A binder for this target has to satisfy several kinds of chemistry on one surface. The site offers broad aromatic side chains, which favor large, flat or greasy partners. Close beside them lie charged groups of both signs, each wanting an opposite charge, as well as stretches of exposed backbone that can take hydrogen bonds. A side chain that suits one patch may be wrong a few ångströms away.

The target is a bacterial molybdopterin synthase, and the binder is a small three-helix protein. Every structure and every verdict below is computed, read from a structure prediction model's view of the interface, and none is measured. Each mutant is built on the best design so far, and its edits are carried forward only if it is predicted to be better.

Target sequence: MTAMSSVAPVESDTWLGLTEEPLPVEEALRWAGRPDCGAVVLFSGNARDHAEGRTDVTGLVYEAYEEQAEPRLLRVADEARRRWPAVARLALLHRVGSVPIGEAAVVIVASSAHRGEAFSAGRFCIDAVKATVPIWKLETWDGGEHWGTDAQHLVDLDDLEWPPESTGSGSDDVSGGQA
Starting binder sequence: MTKEEKELVKKIVKEMIEYVKENNIPEDGWNAVFNEFLEQLEGVDAEVVKEIFYQYFKELDEMIKEEKQ

Here is the predicted structure of the unmutated complex.
């Protein structure tokens, strides 16, 4: 299995990464910048020492079904570009294995000429990764463990508007948000 | 894994797959289905739960490949 790169691509505007290495947060932010982009949005999902009803989380281990993780990350990026064609660069990076408290488990970066597209694409990408990419986590504390995903309850899936089953019926909408 | 644990894996994976099929759960709901079943697995060894996750997604992956052929 080819490890997904933790090094920014030279010839692509899409950076997908699934790696055991610390995520290159500063490099991703810098990589996303271009002279024609006035906006860069970064989301970092960091390992916390708190979880639902637990305050002593001591560690996180992420696991992925690797055969489908990369294709689904690519699908997320492709859908973001379809919805917001003005997006310039996208990075979707997820760490696997042990993630120390305070370190990034997932990083999403989106750049564009103006902030509207960057925020919209960034938000969509993190929501879609959490909902659709087969990655789960083990949270540990003194005396216990809990496995789960970051996915929403099933009744909330409509908030993602995914997959786009509606064929071709886009209404024209104003695309003129200013940065 | 023990024989008991292997039977649990088969049982839970079968139930999850049946749930996905019976309710026409789309791909973006597959993680949430896993989370719904995790509450039934309180106290189960982490390696067993990991195996359930792998087998569940492996079977879903096979379903997708068959639909594309």
């Amino acid at each position: 299995m080819t490890a997904m790169s933790s090094v920014a691509p030279v010839e692509s505007d899409t950076w997908l990464g699934l790696t055991e290495e610390p995520l290159p947060v500063e490099e991703a932010l810098r990589w996303a910048g271009r002279p024609d982009c006035g906006a860069v949005v970064l989301f970092s999902g960091n390992a916390r020492d708190h979880a639902e009803g637990r305050t002593d989380v001591t560690g996180l281990v992420y696991e992925a079904y690797e055969e489908q993780a990369e294709p689904r990350l690519l699908r997320v990026a492709d859908e973001a570009r379809r919805r917001w064609p003005a997006v310039a660069r996208l990075a979707l990076l997820h760490r696997v294995g042990s993630v120390p408290i305070g370190e990034a488990a997932v990083v999403i970066v989106a750049s564009s000429a103006h902030r509207g597209e960057a925020f919209s694409a960034g938000r969509f990408c993190i929501d879609a990764v959490k909902a659709t990419v087969p990655i789960w986590k083990l949270e540990t504390w003194d005396g216990g463990e809990h496995w789960g995903t970051d996915a929403q309850h099933l009744v909330d899936l409509d908030d993602l508007e995914w997959p786009p089953e509606s064929t071709g019926s886009g209404s024209d909408d104003v695309s003129g948000g200013q940065a | 894994m023990t024989k008991e644990e292997k039977e649990l894996v088969k049982k839970i994976v079968k139930e999850m797959i049946e749930y996905v099929k019976e309710n026409n759960i789309p791909e973006d709901g597959w993680n949430a289905v896993f989370n719904e079943f995790l509450e039934q697995l309180e106290g189960v060894d982490a390696e067993v739960v990991k195996e359930i996750f792998y087998q569940y997604f492996k079977e879903l992956d096979e379903m997708i490949k068959e639909e594309k052929q």

In the starting model, binder helix 2 lies along the target's R75, K130 to V133, T149, L154 and W162. Binder helix 3 covers the target's E63, Y65, Q68, P134, W136 and W147. Binder Y19 on helix 1 and I25 in the following loop both reach the target's L154.

Q: The first mutant carries E36I, L38F, Y54W and F57M. On binder helix 2, E36 only grazes the target's H153, while L38 packs against W147 and G148. On helix 3, Y54 lies on the target's Y65, and F57 on Y65 and P134. Is predicted binding to the target enhanced by the E36I + L38F + Y54W + F57M variant?

A: No, it is predicted to be diminished, so the starting design remains the best so far. The model finds no reliable placement for the mutant, so there are no new contacts to read. One possible factor is that F57M gives up an aromatic ring beside the target's Y65, but four edits arrive together and none can be singled out.

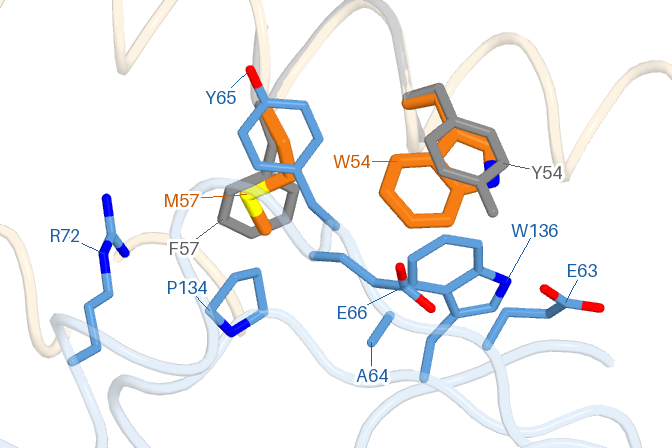
Close-up of F57M and Y54W laid onto the earlier design's pose, with the old side chains gray, the new ones orange and the target's residues, including Y65, P134 and W136, blue. Each close-up shows one of several predicted models, with close polar atoms joined by dashes; the discussion ignores those that don't recur across predictions.

Q: The next mutant has D28E, A32D, N35M and A46S. On binder helix 2, D28 packs on the target's W162, A32 sits on L154, and the N35 side chain hydrogen-bonds to T149, both backbone and side chain. On helix 3, A46 rests on W147. My supervisor asked me to check this one: is the D28E + A32D + N35M + A46S version predicted to be a better binder than the best design so far?

A: No, it is predicted to be a poorer binder, and the best design so far stands. Again the model cannot settle the complex. A32D would put a negative charge beside the target's greasy L154, a plausible handicap, though the other three edits may matter as much.

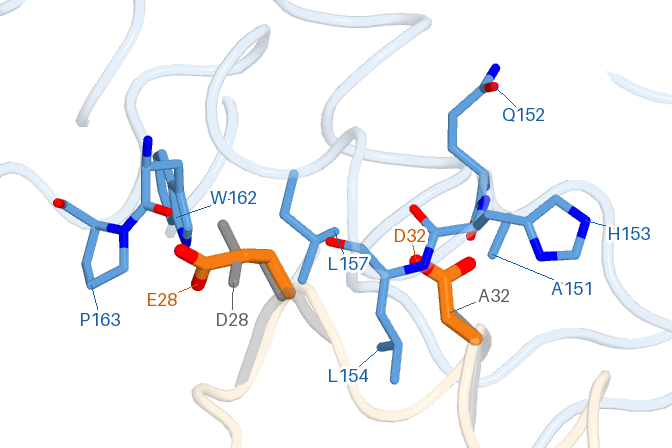
Close-up of D28E and A32D laid onto the earlier design's pose, with the target's H153, L154, L157 and W162 among the residues drawn.

Q: Now Y19V, L38Y, K50R and F57W go in together. Binder Y19 on helix 1 touches the target's L154, and L38 on helix 2 touches W147 and G148. On helix 3, K50 forms a salt bridge with E63, and F57 packs on Y65 and P134. I hope you don't mind my asking, but does Y19V + L38Y + K50R + F57W reduce how well the binder is predicted to hold onto the target?

A: No, the predicted hold becomes firmer, and all four edits carry forward. W57 keeps Y65 and P134 and adds the target's Q68 and R72. R50 keeps the salt bridge with E63. V19 has no lasting contact, Y38 only brushes W147, and the binder's N31 loses T149. The larger aromatic surface of W57 is a likely contributor, but the gain belongs to the set.

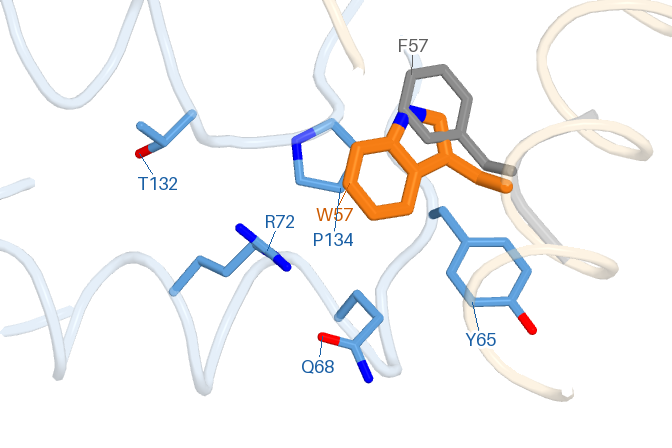
Close-up of F57W, with the target's Y65, Q68, R72, T132 and P134 drawn.

Q: This mutant combines N35F, L41V, E42A and F53R. In the best design so far, N35 and L41 on binder helix 2 and E42 in the loop after it have no lasting target contact. F53 on helix 3 packs on the target's W136. If N35F + L41V + E42A + F53R went into the binder, would the complex be predicted more or less stable?

A: Much less stable, by prediction, so the edits are dropped. The model gives no trustworthy pose. F53R swaps a greasy ring for a charged chain next to the target's W136, which may hurt, but the edits are not separated.

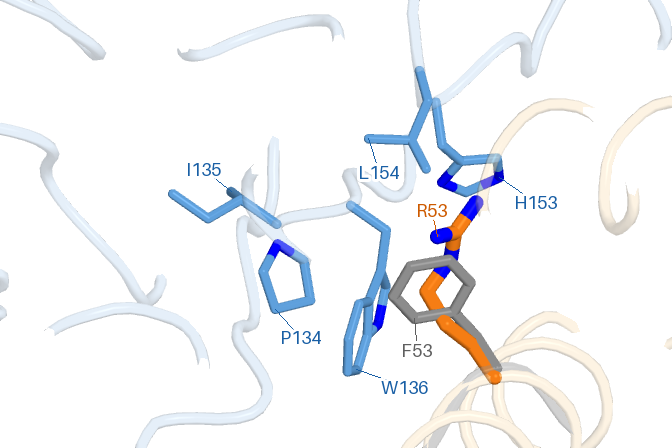
Close-up of F53R laid onto the earlier design's pose, with the target's P134, I135, W136, H153 and L154 drawn.

Q: Here the edits are E27D, D28T, N35R and A46S. On binder helix 2, E27 bridges the target's R72 and R75, D28 packs on W162, and N35 touches nothing steadily. On helix 3, A46 rests on W147. Is predicted binding better after E27D + D28T + N35R + A46S, or not?

A: Better, yes, by prediction, and all four edits are carried forward. D27 keeps both salt bridges and adds a hydrogen bond from its own backbone to the target's R72. T28 packs on T132 as well as W162. The R35 side chain hydrogen-bonds to the backbone of K130. S46 hydrogen-bonds to E145 and W147. The pose also shifts, bringing the binder's F34 and Y38 onto W136. The added polar contacts probably help, but no single edit can claim the result.

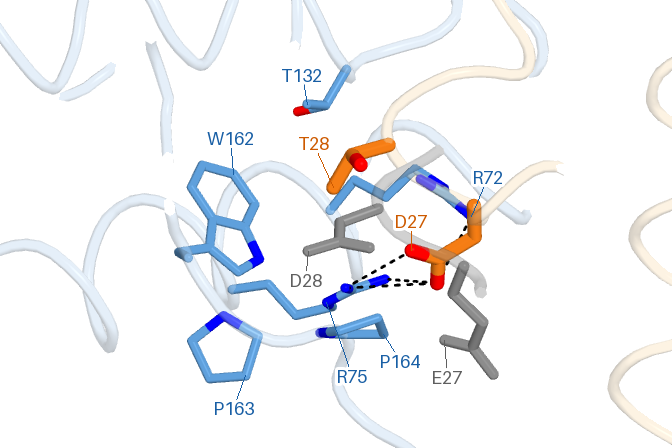
Close-up of D28T and E27D, with the target's R72, R75, T132, W162, P163 and P164 drawn.

Q: A single edit comes next, A32Y. Binder A32, on helix 2, packs on the target's L154. Is predicted binding to the target enhanced by the A32Y variant?

A: No, it is predicted to be essentially unaltered, so A32 stays. Y32 leaves L154 and packs on the target's V155 instead. One greasy contact replaces another, which may be why the extra size brings no clear benefit.

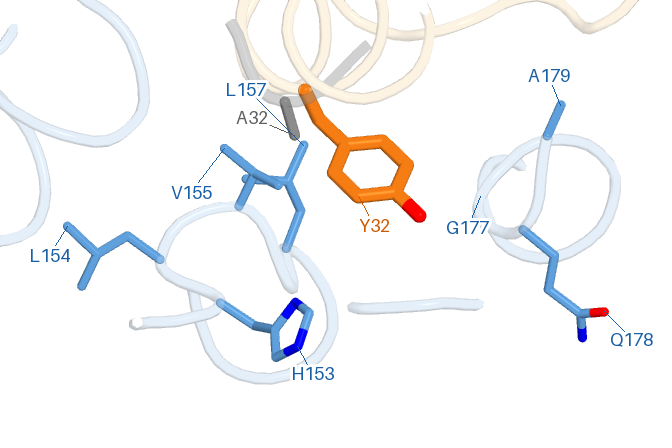
Close-up of A32Y, with the target's H153, L154, V155, L157 and nearby residues G177, Q178 and A179 drawn.

Q: The following mutant holds A32L, F34Y, E36T and S46I. On binder helix 2, A32 packs on the target's L154, F34 packs on W136, and E36 just grazes L154. On helix 3, S46 hydrogen-bonds to E145 and W147. Another one I have been asked to check: is the A32L + F34Y + E36T + S46I version predicted to be a better binder than the best design so far?

A: No, it is predicted to be a far poorer binder, and nothing carries forward. The complex has no dependable pose. The side chain of I46 cannot form the hydrogen bonds that S46 makes, a reasonable suspect among four edits that cannot be told apart.

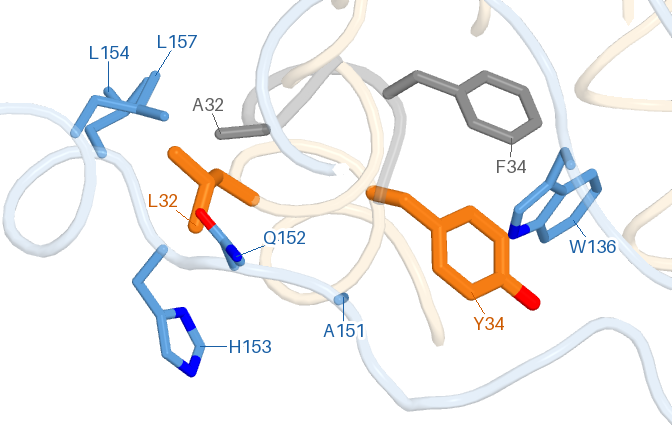
Close-up of A32L and F34Y laid onto the earlier design's pose, with the target's W136, A151, Q152, H153, L154 and L157 drawn.

Q: F34Q, E39Q, R50I and I64V are tried together. On binder helix 2, F34 packs on the target's W136, and E39 has no steady contact. On helix 3, R50 packs on E63 and W147 and bridges E63, while I64 lightly touches Q68 and R72. Does F34Q + E39Q + R50I + I64V reduce how well the binder is predicted to hold onto the target?

A: No, the predicted hold is about the same, so the best design so far is kept. The pose is different. I50 loses the salt bridge but packs on the target's Q68, R72 and P134. Q34 barely meets W136, and neither Q39 nor V64 makes lasting contact. The new greasy packing by I50 may offset the lost charge pair.

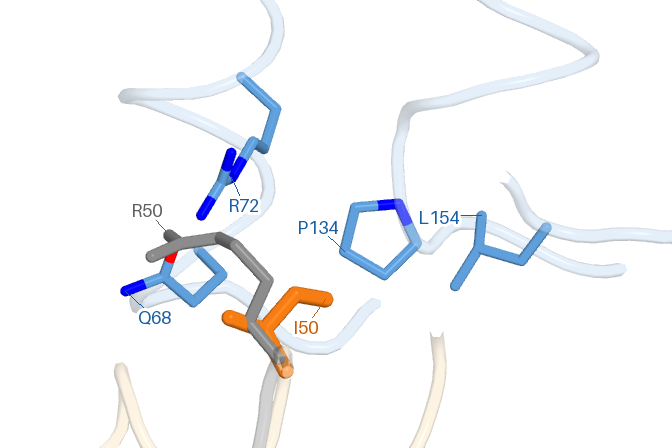
Close-up of R50I, with the old binder laid onto the new pose and the target's Q68, R72, P134 and L154 drawn.

Q: Another single edit is F53M. Binder F53, on helix 3, packs on the target's A64, P134 and W136. If F53M went into the binder, would the complex be predicted more or less stable?

A: More stable, by prediction, and M53 is carried forward. Since it is the only edit, the gain is its own. Yet the contacts do not explain it. M53 keeps only W136, while the binder's F34 and Y38 leave W136 and Y38 loses a hydrogen bond to H146. Perhaps methionine's flexible chain simply fits here with less strain.

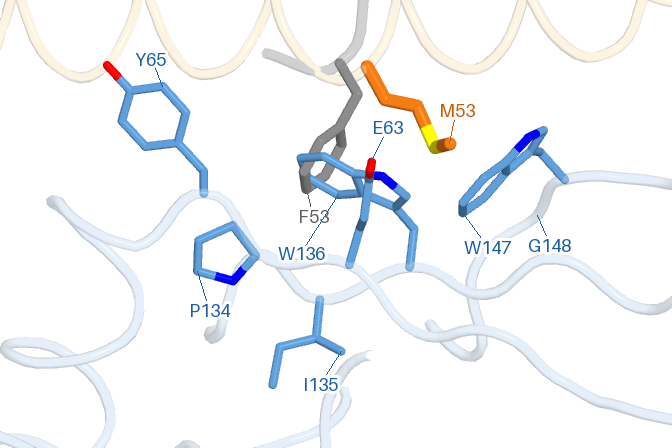
Close-up of F53M, with the target's E63, Y65, P134, I135, W136, W147 and G148 drawn.

Q: This mutant carries R35Y, R50L, Y54Q and D61I. Binder R35, on helix 2, packs on the target's Q152 and H153. On helix 3, R50 bridges E63, Y54 lies on Y65, and D61 hydrogen-bonds to Y65 and Q68. Is predicted binding better after R35Y + R50L + Y54Q + D61I, or not?

A: Not. It is predicted to be far worse, and the edits are left out. The model offers no pose it can stand behind. Together the edits remove a charge pair, an aromatic contact and a polar contact, which may be too much to lose at once.

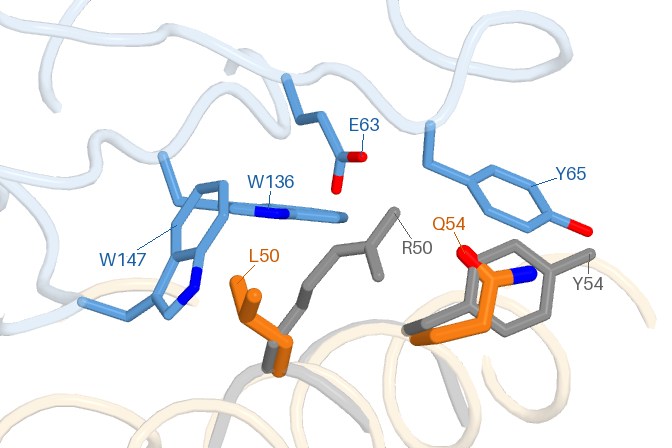
Close-up of R50L and Y54Q laid onto the earlier design's pose, with the target's E63, Y65, W136 and W147 drawn.

Q: Two edits are paired here, Y38Q and W57D. On binder helix 2, the Y38 side chain hydrogen-bonds to the backbone of the target's T149. On helix 3, W57 packs on Y65, Q68, R72, P134 and W136. Is predicted binding to the target enhanced by the Y38Q + W57D variant?

A: No, it is predicted to be strongly diminished, and the best design so far stands. No convincing pose emerges. A small, charged aspartate cannot replace tryptophan's wide aromatic surface, so W57D is a likely source of trouble, though Y38Q is not ruled out.

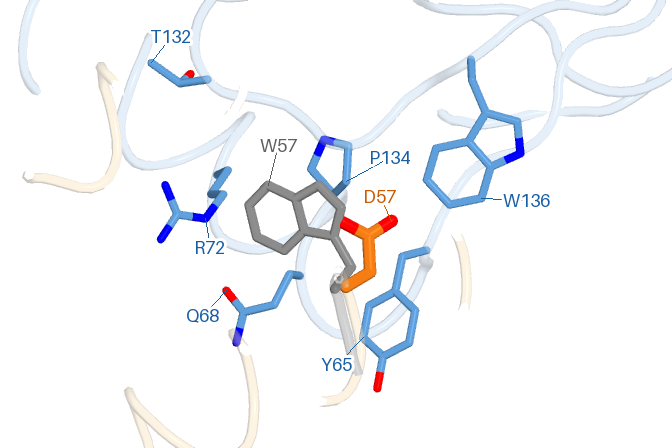
Close-up of W57D laid onto the earlier design's pose, with the target's Y65, Q68, R72, T132, P134 and W136 drawn.

Q: T28V and G29A sit side by side on binder helix 2. T28 packs on the target's T132 and W162, and G29 skims L154 and L157. Is the T28V + G29A version predicted to be a better binder than the best design so far?

A: No, it is predicted to be a far poorer binder, so T28 and G29 remain. V28 now packs on the target's V155 and D156, and A29 barely reaches L154. Y38 gains contact with W147, but I64 loses Q68. Losing T132 and W162 at position 28 may be costly, though G29A could share the blame.

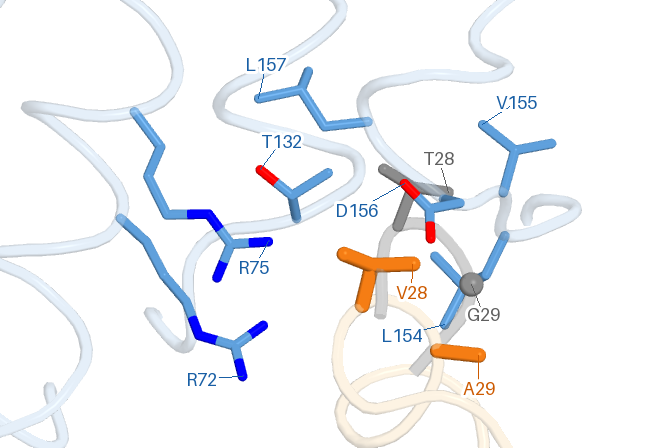
Close-up of T28V and G29A, with the target's R72, R75, T132, L154, V155, D156 and L157 drawn.

Q: E39D and I64Q form the next mutant. Binder E39, on helix 2, has no steady target contact, and I64, near the end of helix 3, packs on the target's Q68. Does E39D + I64Q reduce how well the binder is predicted to hold onto the target?

A: No, the predicted hold becomes firmer, and both edits are carried forward. Q64 hydrogen-bonds to Q68, while D39 still touches nothing steadily. A polar side chain facing a polar partner is the likelier reason, though the two edits are not tested apart.

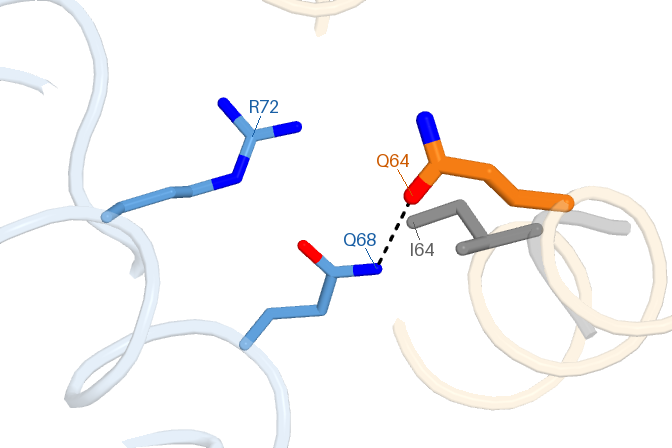
Close-up of I64Q, with the target's Q68 and R72 drawn.

Q: T28E, A32V, R35Y and K58R are combined. On binder helix 2, T28 packs on the target's T132 and W162, and its side chain hydrogen-bonds to the backbone of L160. A32 packs on L154 and L157, and R35 hydrogen-bonds to H153. On helix 3, K58 packs on Y65. If T28E + A32V + R35Y + K58R went into the binder, would the complex be predicted more or less stable?

A: Much less stable, by prediction, and the edits are set aside. E28 packs on L160 and W162 but loses T132 and the hydrogen bond. V32 keeps only L157, Y35 moves to A151, and R58 stays on Y65. The lost contacts at position 28 may contribute, but the edits cannot be separated.

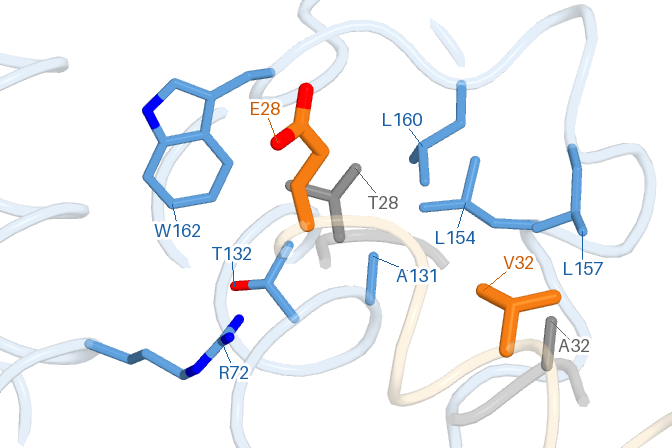
Close-up of T28E and A32V, with the target's R72, A131, T132, L154, L157, L160 and W162 drawn.

Q: This mutant has R35E, Y38K, E47R and K58E. On binder helix 2, R35 hydrogen-bonds to the target's H153, and the Y38 side chain to the backbone of T149. On helix 3, E47 only skims W147, and K58 packs on Y65. Is predicted binding better after R35E + Y38K + E47R + K58E, or not?

A: Not. It is predicted to be far worse, and the best design so far is unchanged. E35 hydrogen-bonds to T149, K38 barely touches H146 and W147, R47 touches nothing steadily, and E58 stays on Y65. Elsewhere, T28 loses W162 and S46 loses E145, outweighing some new contacts. Losing Y38's hydrogen bond may be part of the cause.

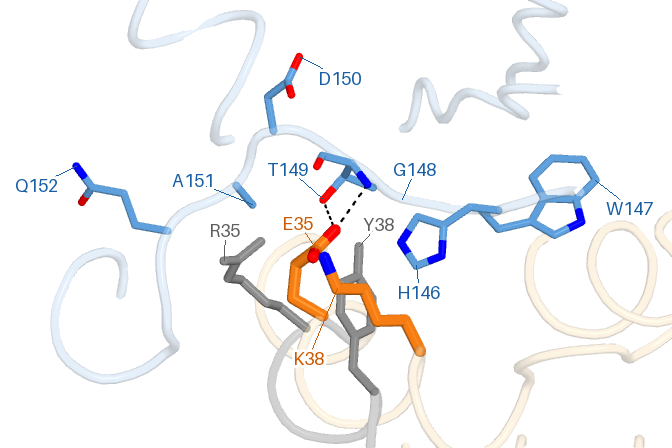
Close-up of R35E and Y38K, with the target's H146, W147, G148, T149, D150, A151 and Q152 drawn.

Q: F34M, R50A, D61Q and K68L are brought in together. Binder F34, on helix 2, just touches the target's T149. On helix 3, R50 packs on W147 and bridges E63, D61 hydrogen-bonds to Y65 and Q68, and K68 has no steady contact. Is predicted binding to the target enhanced by the F34M + R50A + D61Q + K68L variant?

A: No, it is predicted to be greatly diminished, and none of the edits is kept. The model reaches no firm pose. R50A gives up both charge and bulk, whereas the break-even R50I gave up only the charge. That may matter, but three other edits are present.

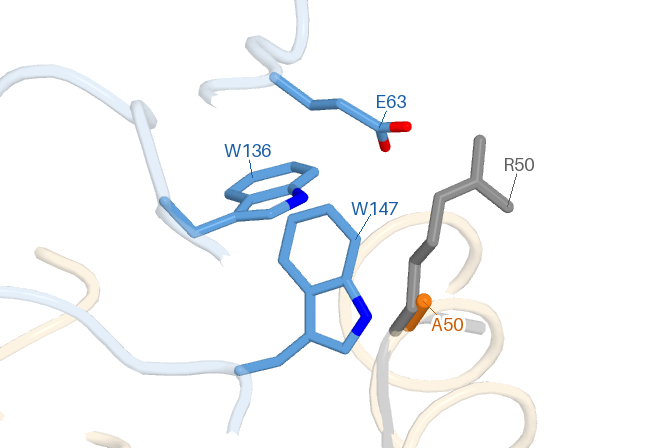
Close-up of R50A laid onto the earlier design's pose, with the target's E63, W136 and W147 drawn.

The best design overall is therefore the one that gained E39D and I64Q. Relative to the start it carries Y19V, E27D, D28T, N35R, L38Y, E39D, A46S, K50R, F53M, F57W and I64Q, and it is predicted to be far better.

Final binder sequence: MTKEEKELVKKIVKEMIEVVKENNIPDTGWNAVFREFYDQLEGVDSEVVREIMYQYWKELDEMQKEEKQ

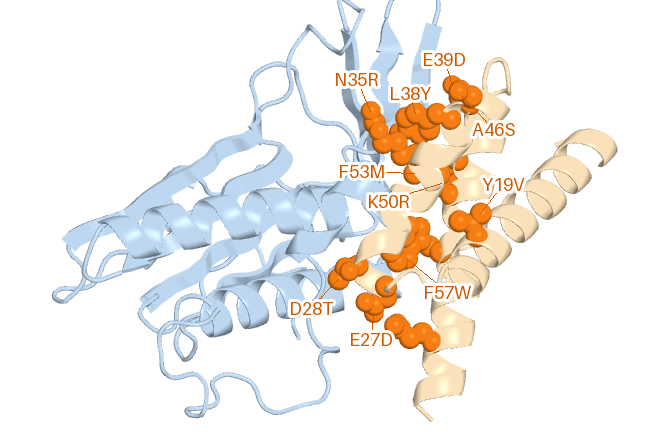
The whole final complex, with the target pale blue, the binder pale orange and the side chains that differ from the start shown as orange spheres.

What does this target want from a binder? The predictions favor a broad aromatic at position 57, where tryptophan spans the target's Y65, Q68, R72, P134 and W136; the mutants with methionine or aspartate there both lose. At 53, methionine against W136 has the clearest support, because it was tested alone, while arginine appears only in a losing group. Tyrosine at 54 lies on Y65, and the mutants replacing it fare poorly.

Charge and polarity matter around these rings. An acid at 27 pairs with the target's R72 and R75. A basic residue at 50 pairs with E63, although isoleucine breaks even in a shifted pose. Aspartate at 61 and glutamine at 64 suit Y65 and Q68. On the other side of the site, threonine at 28, arginine at 35, tyrosine at 38 and serine at 46 supply hydrogen bonds or close packing, and every later mutant that replaces one of them is predicted to be far worse. At 32, small alanine is enough: tyrosine alone brings no gain.

The predictions advise against charge beside W136 or L154, against trimming the aromatic at 57, and against swapping the polar residues at 46 and 61 for greasy ones. Most of these warnings come from edits made together, so they are best treated as leads to test one at a time.